# Shaping a nanobody against a FeoA-like domain

The starting design is a nanobody that sits across strands and loops of a ferrous iron transporter FeoA-like domain-containing protein from Alphaproteobacteria.

Target: MLLSEMKKGAAGRISAISAEDPLIEAKLREIGFAENDAVELAHIGPLGRTPVCVRLNRTLIALRLDEAKAISVSLDP

Starting design: QVQLVETGGGLVQPGGSLRLSCAASGFAFGNSMNGWARQVPGKGLEWVSYIIPGGYIDYQDSVKGRFTISRDNAKSTVYLQMNSLKPEDTAVYYCATFGLDEDDDDDDSSWGQGTQVTVSS

Folding the sequences together gives this model.
Amino acid sequence: MLLSEMKKGAAGRISAISAEDPLIEAKLREIGFAENDAVELAHIGPLGRTPVCVRLNRTLIALRLDEAKAISVSLDP
Amino acid sequence: QVQLVETGGGLVQPGGSLRLSCAASGFAFGNSMNGWARQVPGKGLEWVSYIIPGGYIDYQDSVKGRFTISRDNAKSTVYLQMNSLKPEDTAVYYCATFGLDEDDDDDDSSWGQGTQVTVSS
Repeated sequence: MLLSEMKKGAAGRISAISAEDPLIEAKLREIGFAENDAVELAHIGPLGRTPVCVRLNRTLIALRLDEAKAISVSLDP
Repeated sequence: QVQLVETGGGLVQPGGSLRLSCAASGFAFGNSMNGWARQVPGKGLEWVSYIIPGGYIDYQDSVKGRFTISRDNAKSTVYLQMNSLKPEDTAVYYCATFGLDEDDDDDDSSWGQGTQVTVSS
């Protein structure tokens, strides 16, 4: 499931990071997103479903929608 | 009551600077997420910048390097410093707060009334 499709409070582990625009993947890697990292969807912003607010480890990150669509997550049970 | 009041708009020449302020009241400011959105004439509302707890900040690509968002928790105020202004920055600028958690049965966002910024010779 894509990070952009998760509901508030859902959690899982990153299974893939892939975007057609290589600048998006590069930004995500620079922020610190990597496969097998734990993520939780904290909030969805009020304008165009943006920002997508995700907790990466202990850090809250605010992603654009196209950046959130680049992250695949395996939800926790 | 959650209230947001924008100030600092006005008429400025291209290349000029303005500082917008957003005074917040009626909620616990320190853990909220804050942003500036703008409505360019003839276009829809778009994000300019936002800042979240822990200090993560992002900017619209067209303003990156020219605009700086900041917040002062002691004054419950969010700022947008706008430098090197261009005619295409002409818009009504709105501040917003969101990410108010758990006990809010309403939409967890609030918006100010807007302040006009006009960049013109």

Numbering runs sequentially along each chain, with no antibody scheme. Framework residues L45, W47 and W111 gather around the target's P46–P51 loop, helped by M33 in CDR1 and F98 in CDR3. CDR2 covers the target's L60–A62 strand, and its D58 pairs with target K27 and R64.

Every structure and binding outcome here is computed, and nothing is measured. Each design makes swaps in the nanobody and is compared with the reference, the best design so far.

## 1. P53K+Y56H+D58K

P53 grazes target L60, Y56 lies on target I61 and A62, and D58 holds its two salt bridges. Could these swaps weaken the interaction?

Prediction: yes, severely. No reliable pose emerges. Lysine at 58 would face two positive side chains, a plausible cause, though its companions may contribute.

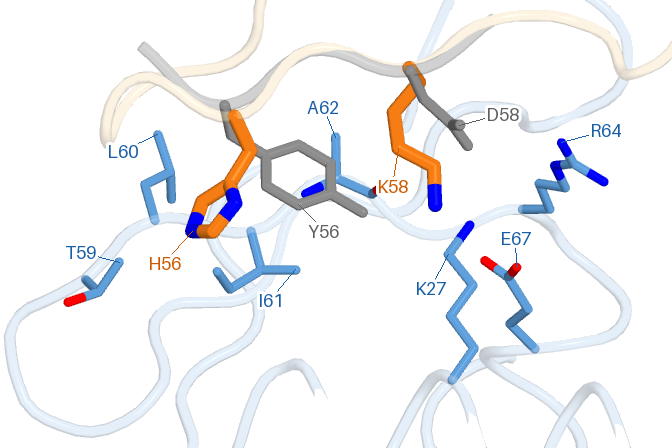
Y56H and D58K overlaid on the reference pose near target K27, I61, A62 and R64, with old side chains gray, new ones orange and target residues blue. Dashes in these pictures mark polar contacts in a single prediction; the text follows the consensus of the predictions, so the two can differ.

## 2. Y50H

Y50 rests on target P51 and A62. If it became histidine, would binding suffer?

Prediction: yes, badly. The model cannot place the nanobody with confidence. A smaller, more polar ring probably covers this nonpolar patch poorly.

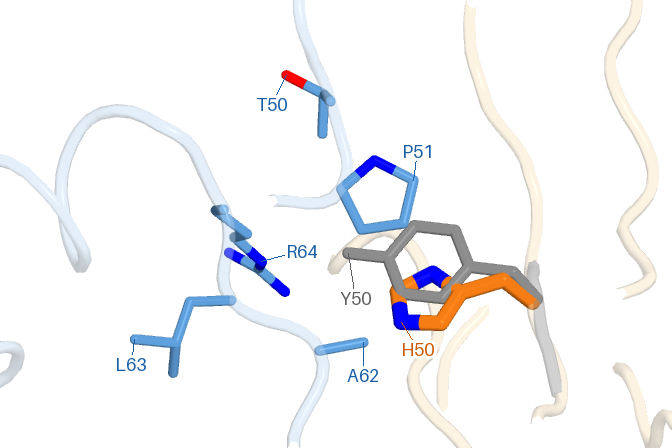
Y50H overlaid on the reference pose, beside target P51 and A62.

## 3. M33L+F98N+D101E

M33 touches target C53, F98 covers target G45, P46 and P51, and D101 brushes target K8. In which direction do these swaps push binding?

Prediction: steeply downward, with no dependable pose. Trading a greasy ring for a small amide at 98 may be costly, but the three effects cannot be separated.

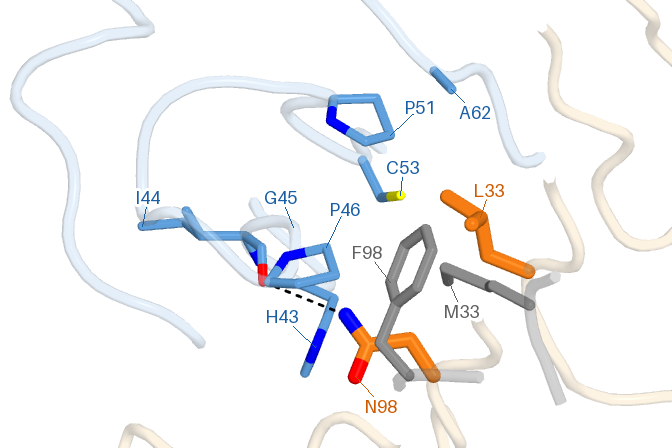
F98N and M33L near target G45, P46, P51 and C53.

## 4. F98M+L100M+D105E

F98 sits on the target's G45, P46 and P51, while L100 and D105 have no lasting partners. Could these swaps weaken the interaction?

Prediction: unlikely; they should strengthen it, and this becomes the reference. M98 meets target I44, G45 and P46. M100 lies against target H43 and C53 and makes a backbone hydrogen bond to H43, while E105 only skims target K8. M33 shifts from target C53 to P46 and P51, Y56 loses a hydrogen bond, and D107 gains a salt bridge to target K8. Flexible methionines may help CDR3 settle onto the surface.

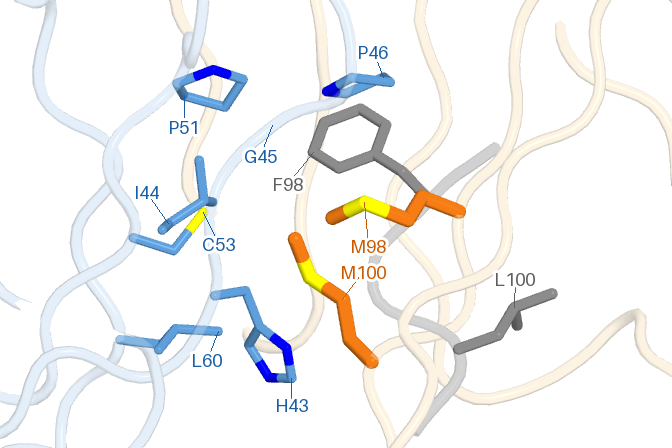
F98M and L100M beside target H43, I44, G45, P46 and C53.

## 5. M100L

M100 engages target H43 and C53. If leucine were restored, would binding suffer?

Prediction: yes, greatly, and the pose becomes uncertain. This single swap shows that M100 matters in the new CDR3, presumably because its longer, unbranched chain reaches where leucine cannot.

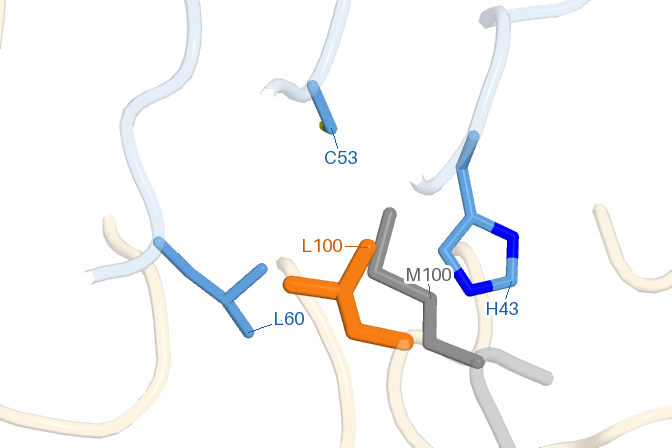
M100L with target H43, C53 and L60.

## 6. Y56L+D101E

Y56 covers target I61 and A62, and D101 lightly contacts target K8 and H43. In which direction does this pair push binding?

Prediction: far downward, without a trustworthy pose. Leucine may miss the ring's broad contact, although D101E also appears in design 3 and remains a suspect.

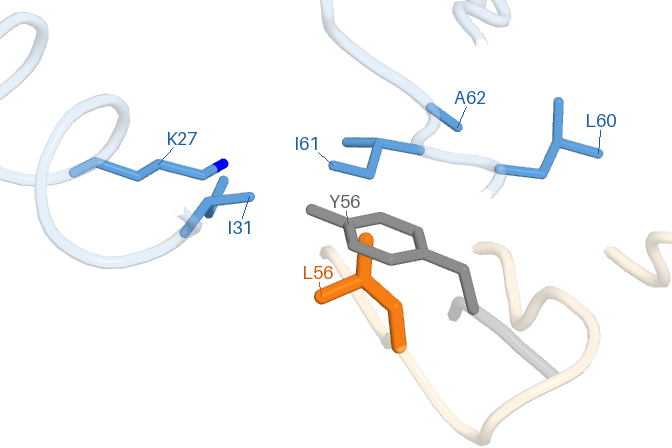
Y56L near target I31, I61 and A62.

## 7. Y56F+G99S

Y56 leans on target I61 and A62, and G99 has no regular contact. Could these swaps weaken the interaction?

Prediction: unlikely; they should strengthen it, and both join the reference. F56 adds target I31 to its contacts, S99 grazes target H43, and W47 gains a hydrogen bond to target T50. Shedding the hydroxyl may suit the nonpolar I31, though this design alone cannot assign credit.

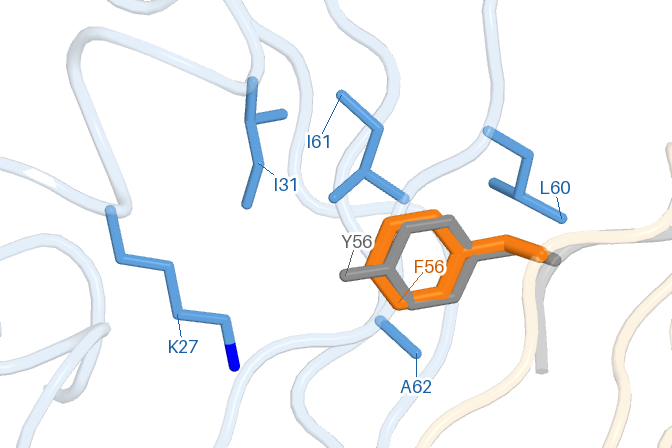
Y56F beside target I31, I61 and A62.

## 8. I52E+F56L+D58E

I52 lies along target L60, I61 and A62, F56 reaches target I31, and D58 bridges target K27 and R64. If all three changed, would binding suffer?

Prediction: yes, heavily. No convincing complex forms in the model. Placing a charge against a nonpolar strand is a likely penalty, perhaps compounded by losing the ring.

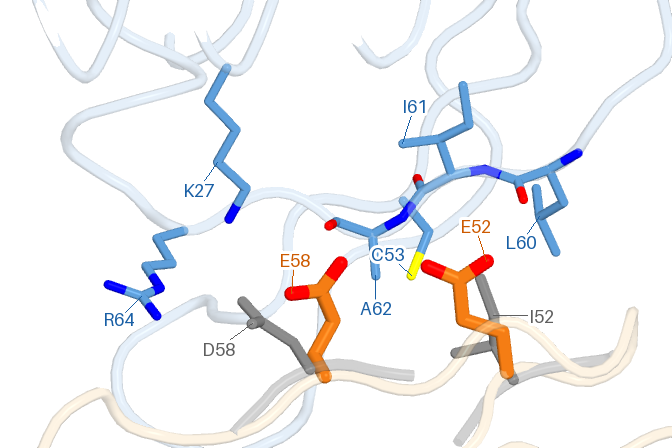
I52E and D58E overlaid on the reference pose, near target K27, L60, I61, A62 and R64.

## 9. Y50H+F56R+D107G

Y50 and F56 flank target A62, while D107 pairs with target K8 and hydrogen-bonds to target H43. In which direction do these swaps push binding?

Prediction: sharply downward, leaving the placement unresolved. Y50H does this alone in design 2, so we learn little about the other two.

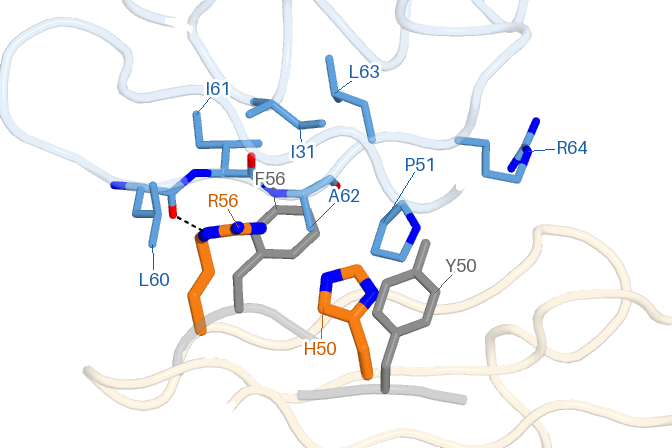
F56R and Y50H near target I31, P51, I61 and A62.

## 10. F56V

F56 spans target I31, I61 and A62. Could valine weaken the interaction?

Prediction: yes, it likely weakens it greatly. V56 merely brushes target L60 and A62, while Y50 loses target A62 and I52 loses target I61. Being nonpolar seems insufficient here without bulk.

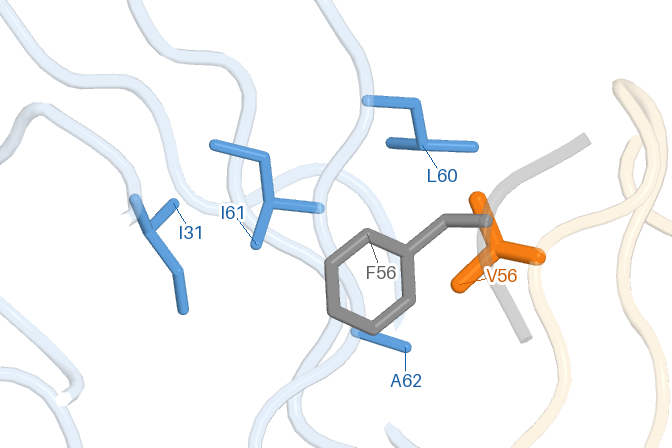
F56V with target I31, L60, I61 and A62.

## 11. F56Y

The F56 ring touches target I31 as well as the strand. If its hydroxyl returned, would binding suffer?

Prediction: yes, binding would suffer. Y56 keeps target I61 and A62 but loses I31. With S99 unchanged, this isolates an advantage for phenylalanine, probably its fit against I31.

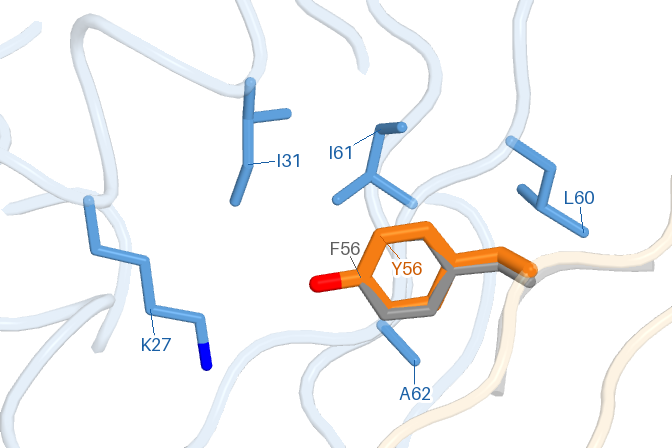
F56Y beside target I31, I61 and A62.

## 12. F56W+D104K

F56 contacts target I31, I61 and A62, and D104 makes a backbone hydrogen bond to target K8. In which direction does this pair push binding?

Prediction: nowhere much, so the reference stays. W56 keeps all three contacts and adds a hydrogen bond to the target's A62 backbone, while D58 loses target K27. K104 retains its bond, which may explain why reversing that charge is tolerated.

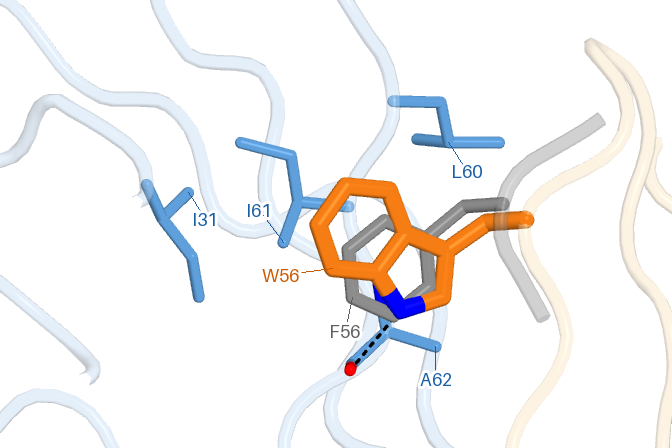
F56W against target I31, I61 and A62.

## 13. D58E+D106E

D58 pairs with target K27 and R64 near the like-charged target E67, and D106 skims target K8. Could lengthening both weaken the interaction?

Prediction: yes, it likely does. E58 keeps K27 but loses R64, as does neighboring Y59 with its backbone hydrogen bond. E106 still only skims K8, so the fit at 58 is the likelier cause.

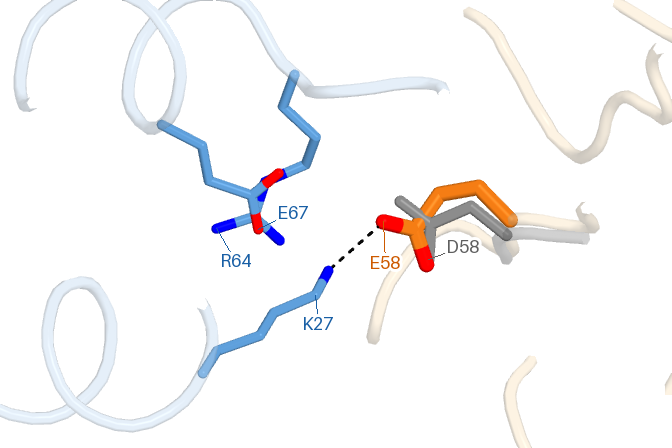
D58E among target K27, R64 and E67.

## 14. I52L

I52 rests on target L60, I61 and A62. If it became leucine, would binding suffer?

Prediction: no, it would actually improve, and L52 enters the reference. The same three partners remain, and binder K64 even approaches the like-charged target R64. The contacts do not explain the gain; moving the branch point may simply fit better.

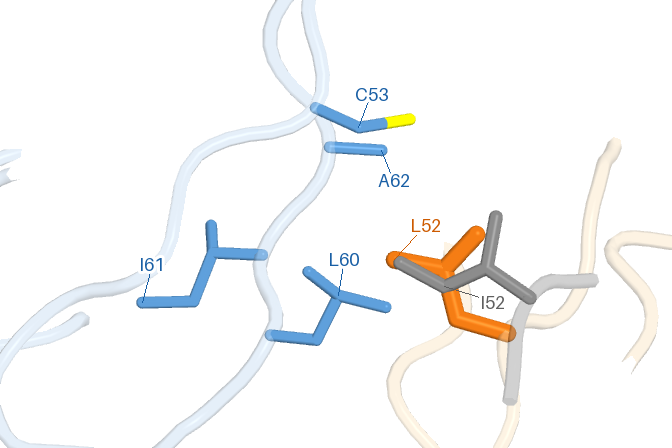
I52L along target L60, I61 and A62.

## 15. M33F+E102D+D104E

M33 sits on target P46 and P51, E102 pairs with target R55, and D104's backbone bonds to target K8. In which direction do these swaps push binding?

Prediction: a long way downward. F33 adds target L47, and D102 keeps R55 and bonds to target H43, but E104 lets go. In the framework, L45 loses target L47 and W47 loses target P46, suggesting a disturbed grip on the loop.

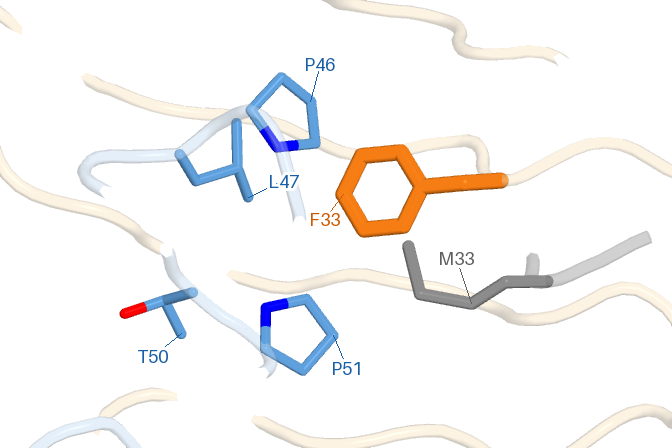
M33F beside target P46, L47 and P51.

## 16. D58G+D104W

D58 ties down target K27 and R64, and D104 bonds to target K8. Could these swaps weaken the interaction?

Prediction: yes, they likely do. W104 settles on target H43, but G58 holds nothing, Y59 releases target R64, and F56 leaves target I31. The lost salt bridges probably outweigh the new contact.

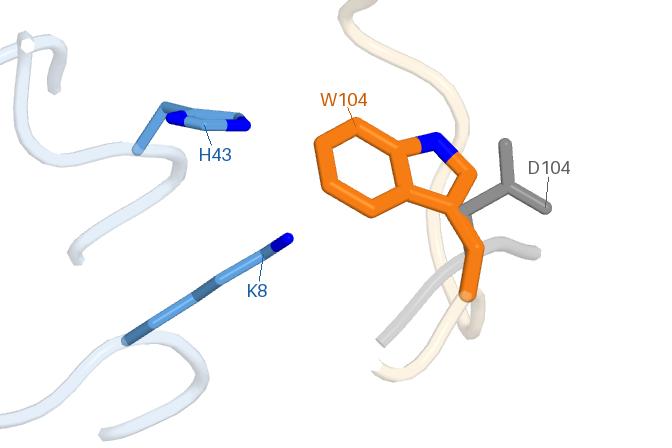
D104W near target K8 and H43.

## 17. D104E+D106E

D104 bonds through its backbone to target K8, which D106 lightly touches. If both were lengthened, would binding suffer?

Prediction: no, it would hold about steady, and the reference stands. Both contacts persist, suggesting that length matters little here. That points further toward D58E in design 13.

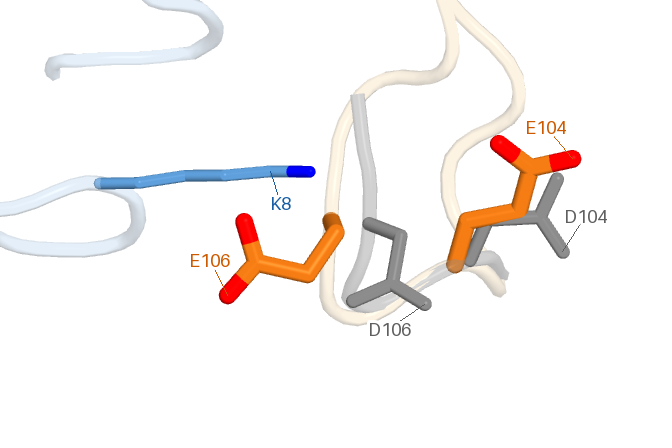
D104E and D106E near target K8.

## 18. S32Y+M33F+D103E

M33 contacts target P46 and P51, while S32 and D103 have no consistent partners. In which direction do these swaps push binding?

Prediction: it stays roughly put, and none is kept. F33 covers the same prolines, and Y32 and E103 remain unengaged. M98 gains target P46, while F56 loses target I31 and D107 its salt bridge. With M33F and D104E each tolerated in some setting, design 15's drop may reflect E102D or the combination.

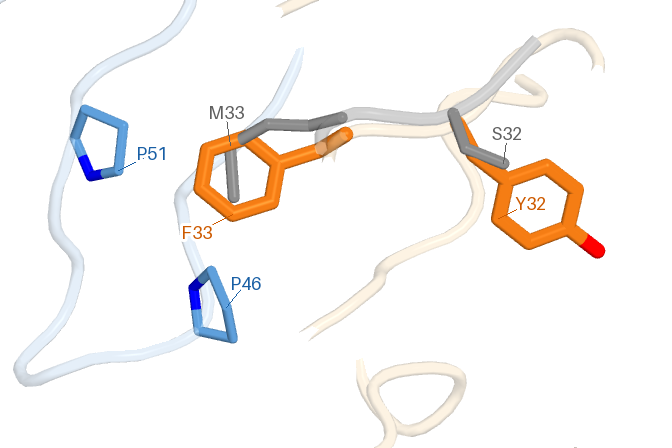
M33F and S32Y, with target P46 and P51.

## 19. P53K+D58Q+D101N

P53 grazes target L60, D58 bridges target K27 and R64, and D101 brushes target H43. Could these swaps weaken the interaction?

Prediction: yes, considerably, so the reference is unchanged. K53 lies on L60 and N101 makes only faint contacts. Neutral Q58 forms neither salt bridge, and Y59 and F56 lose target R64 and I31 respectively. The missing charge is a likely contributor, though not isolated.

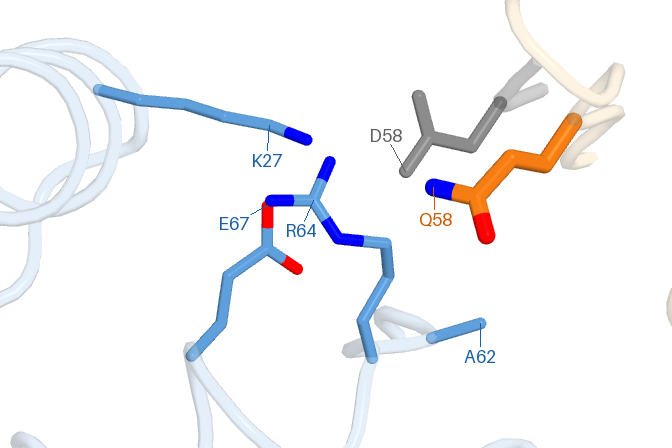
D58Q near target K27, A62, R64 and E67.

## What this target wants

Design 14 is the best overall, carrying I52L+Y56F+F98M+G99S+L100M+D105E. It is predicted to bind far better than the start, with moderate confidence in its interface.

Final design: QVQLVETGGGLVQPGGSLRLSCAASGFAFGNSMNGWARQVPGKGLEWVSYILPGGFIDYQDSVKGRFTISRDNAKSTVYLQMNSLKPEDTAVYYCATMSMDEDDEDDDSSWGQGTQVTVSS

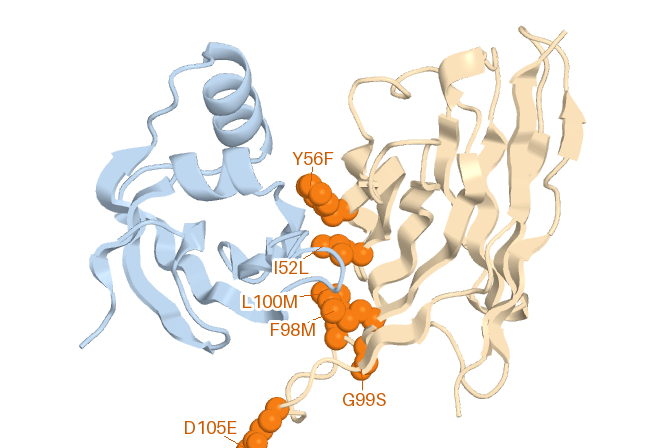
The whole final complex, with the target pale blue, the binder pale orange and side chains that differ from the start as orange spheres.

The predictions favor broad nonpolar coverage of the target's L60–A62 strand and neighboring P51 and I31: tyrosine at binder position 50, leucine at 52, and phenylalanine or perhaps tryptophan at 56. In CDR3 they favor methionine at 100, against target H43, C53 and L60, with M98 alongside. L45, W47 and W111 hold the target's P46–P51 loop, though no swap tests them.

Around this core, the predictions favor acids facing the target's positive residues. The best supported is aspartate at 58, since every design replacing it fares worse, always with other swaps present. D61, E102 and D107 supply further modelled salt bridges, while 104 and 106 appear more forgiving.

The predictions argue against histidine at 50, a small side chain at 56, leucine at 100 beside M98 and, less directly, a charge at 52 or any change of charge or length at 58.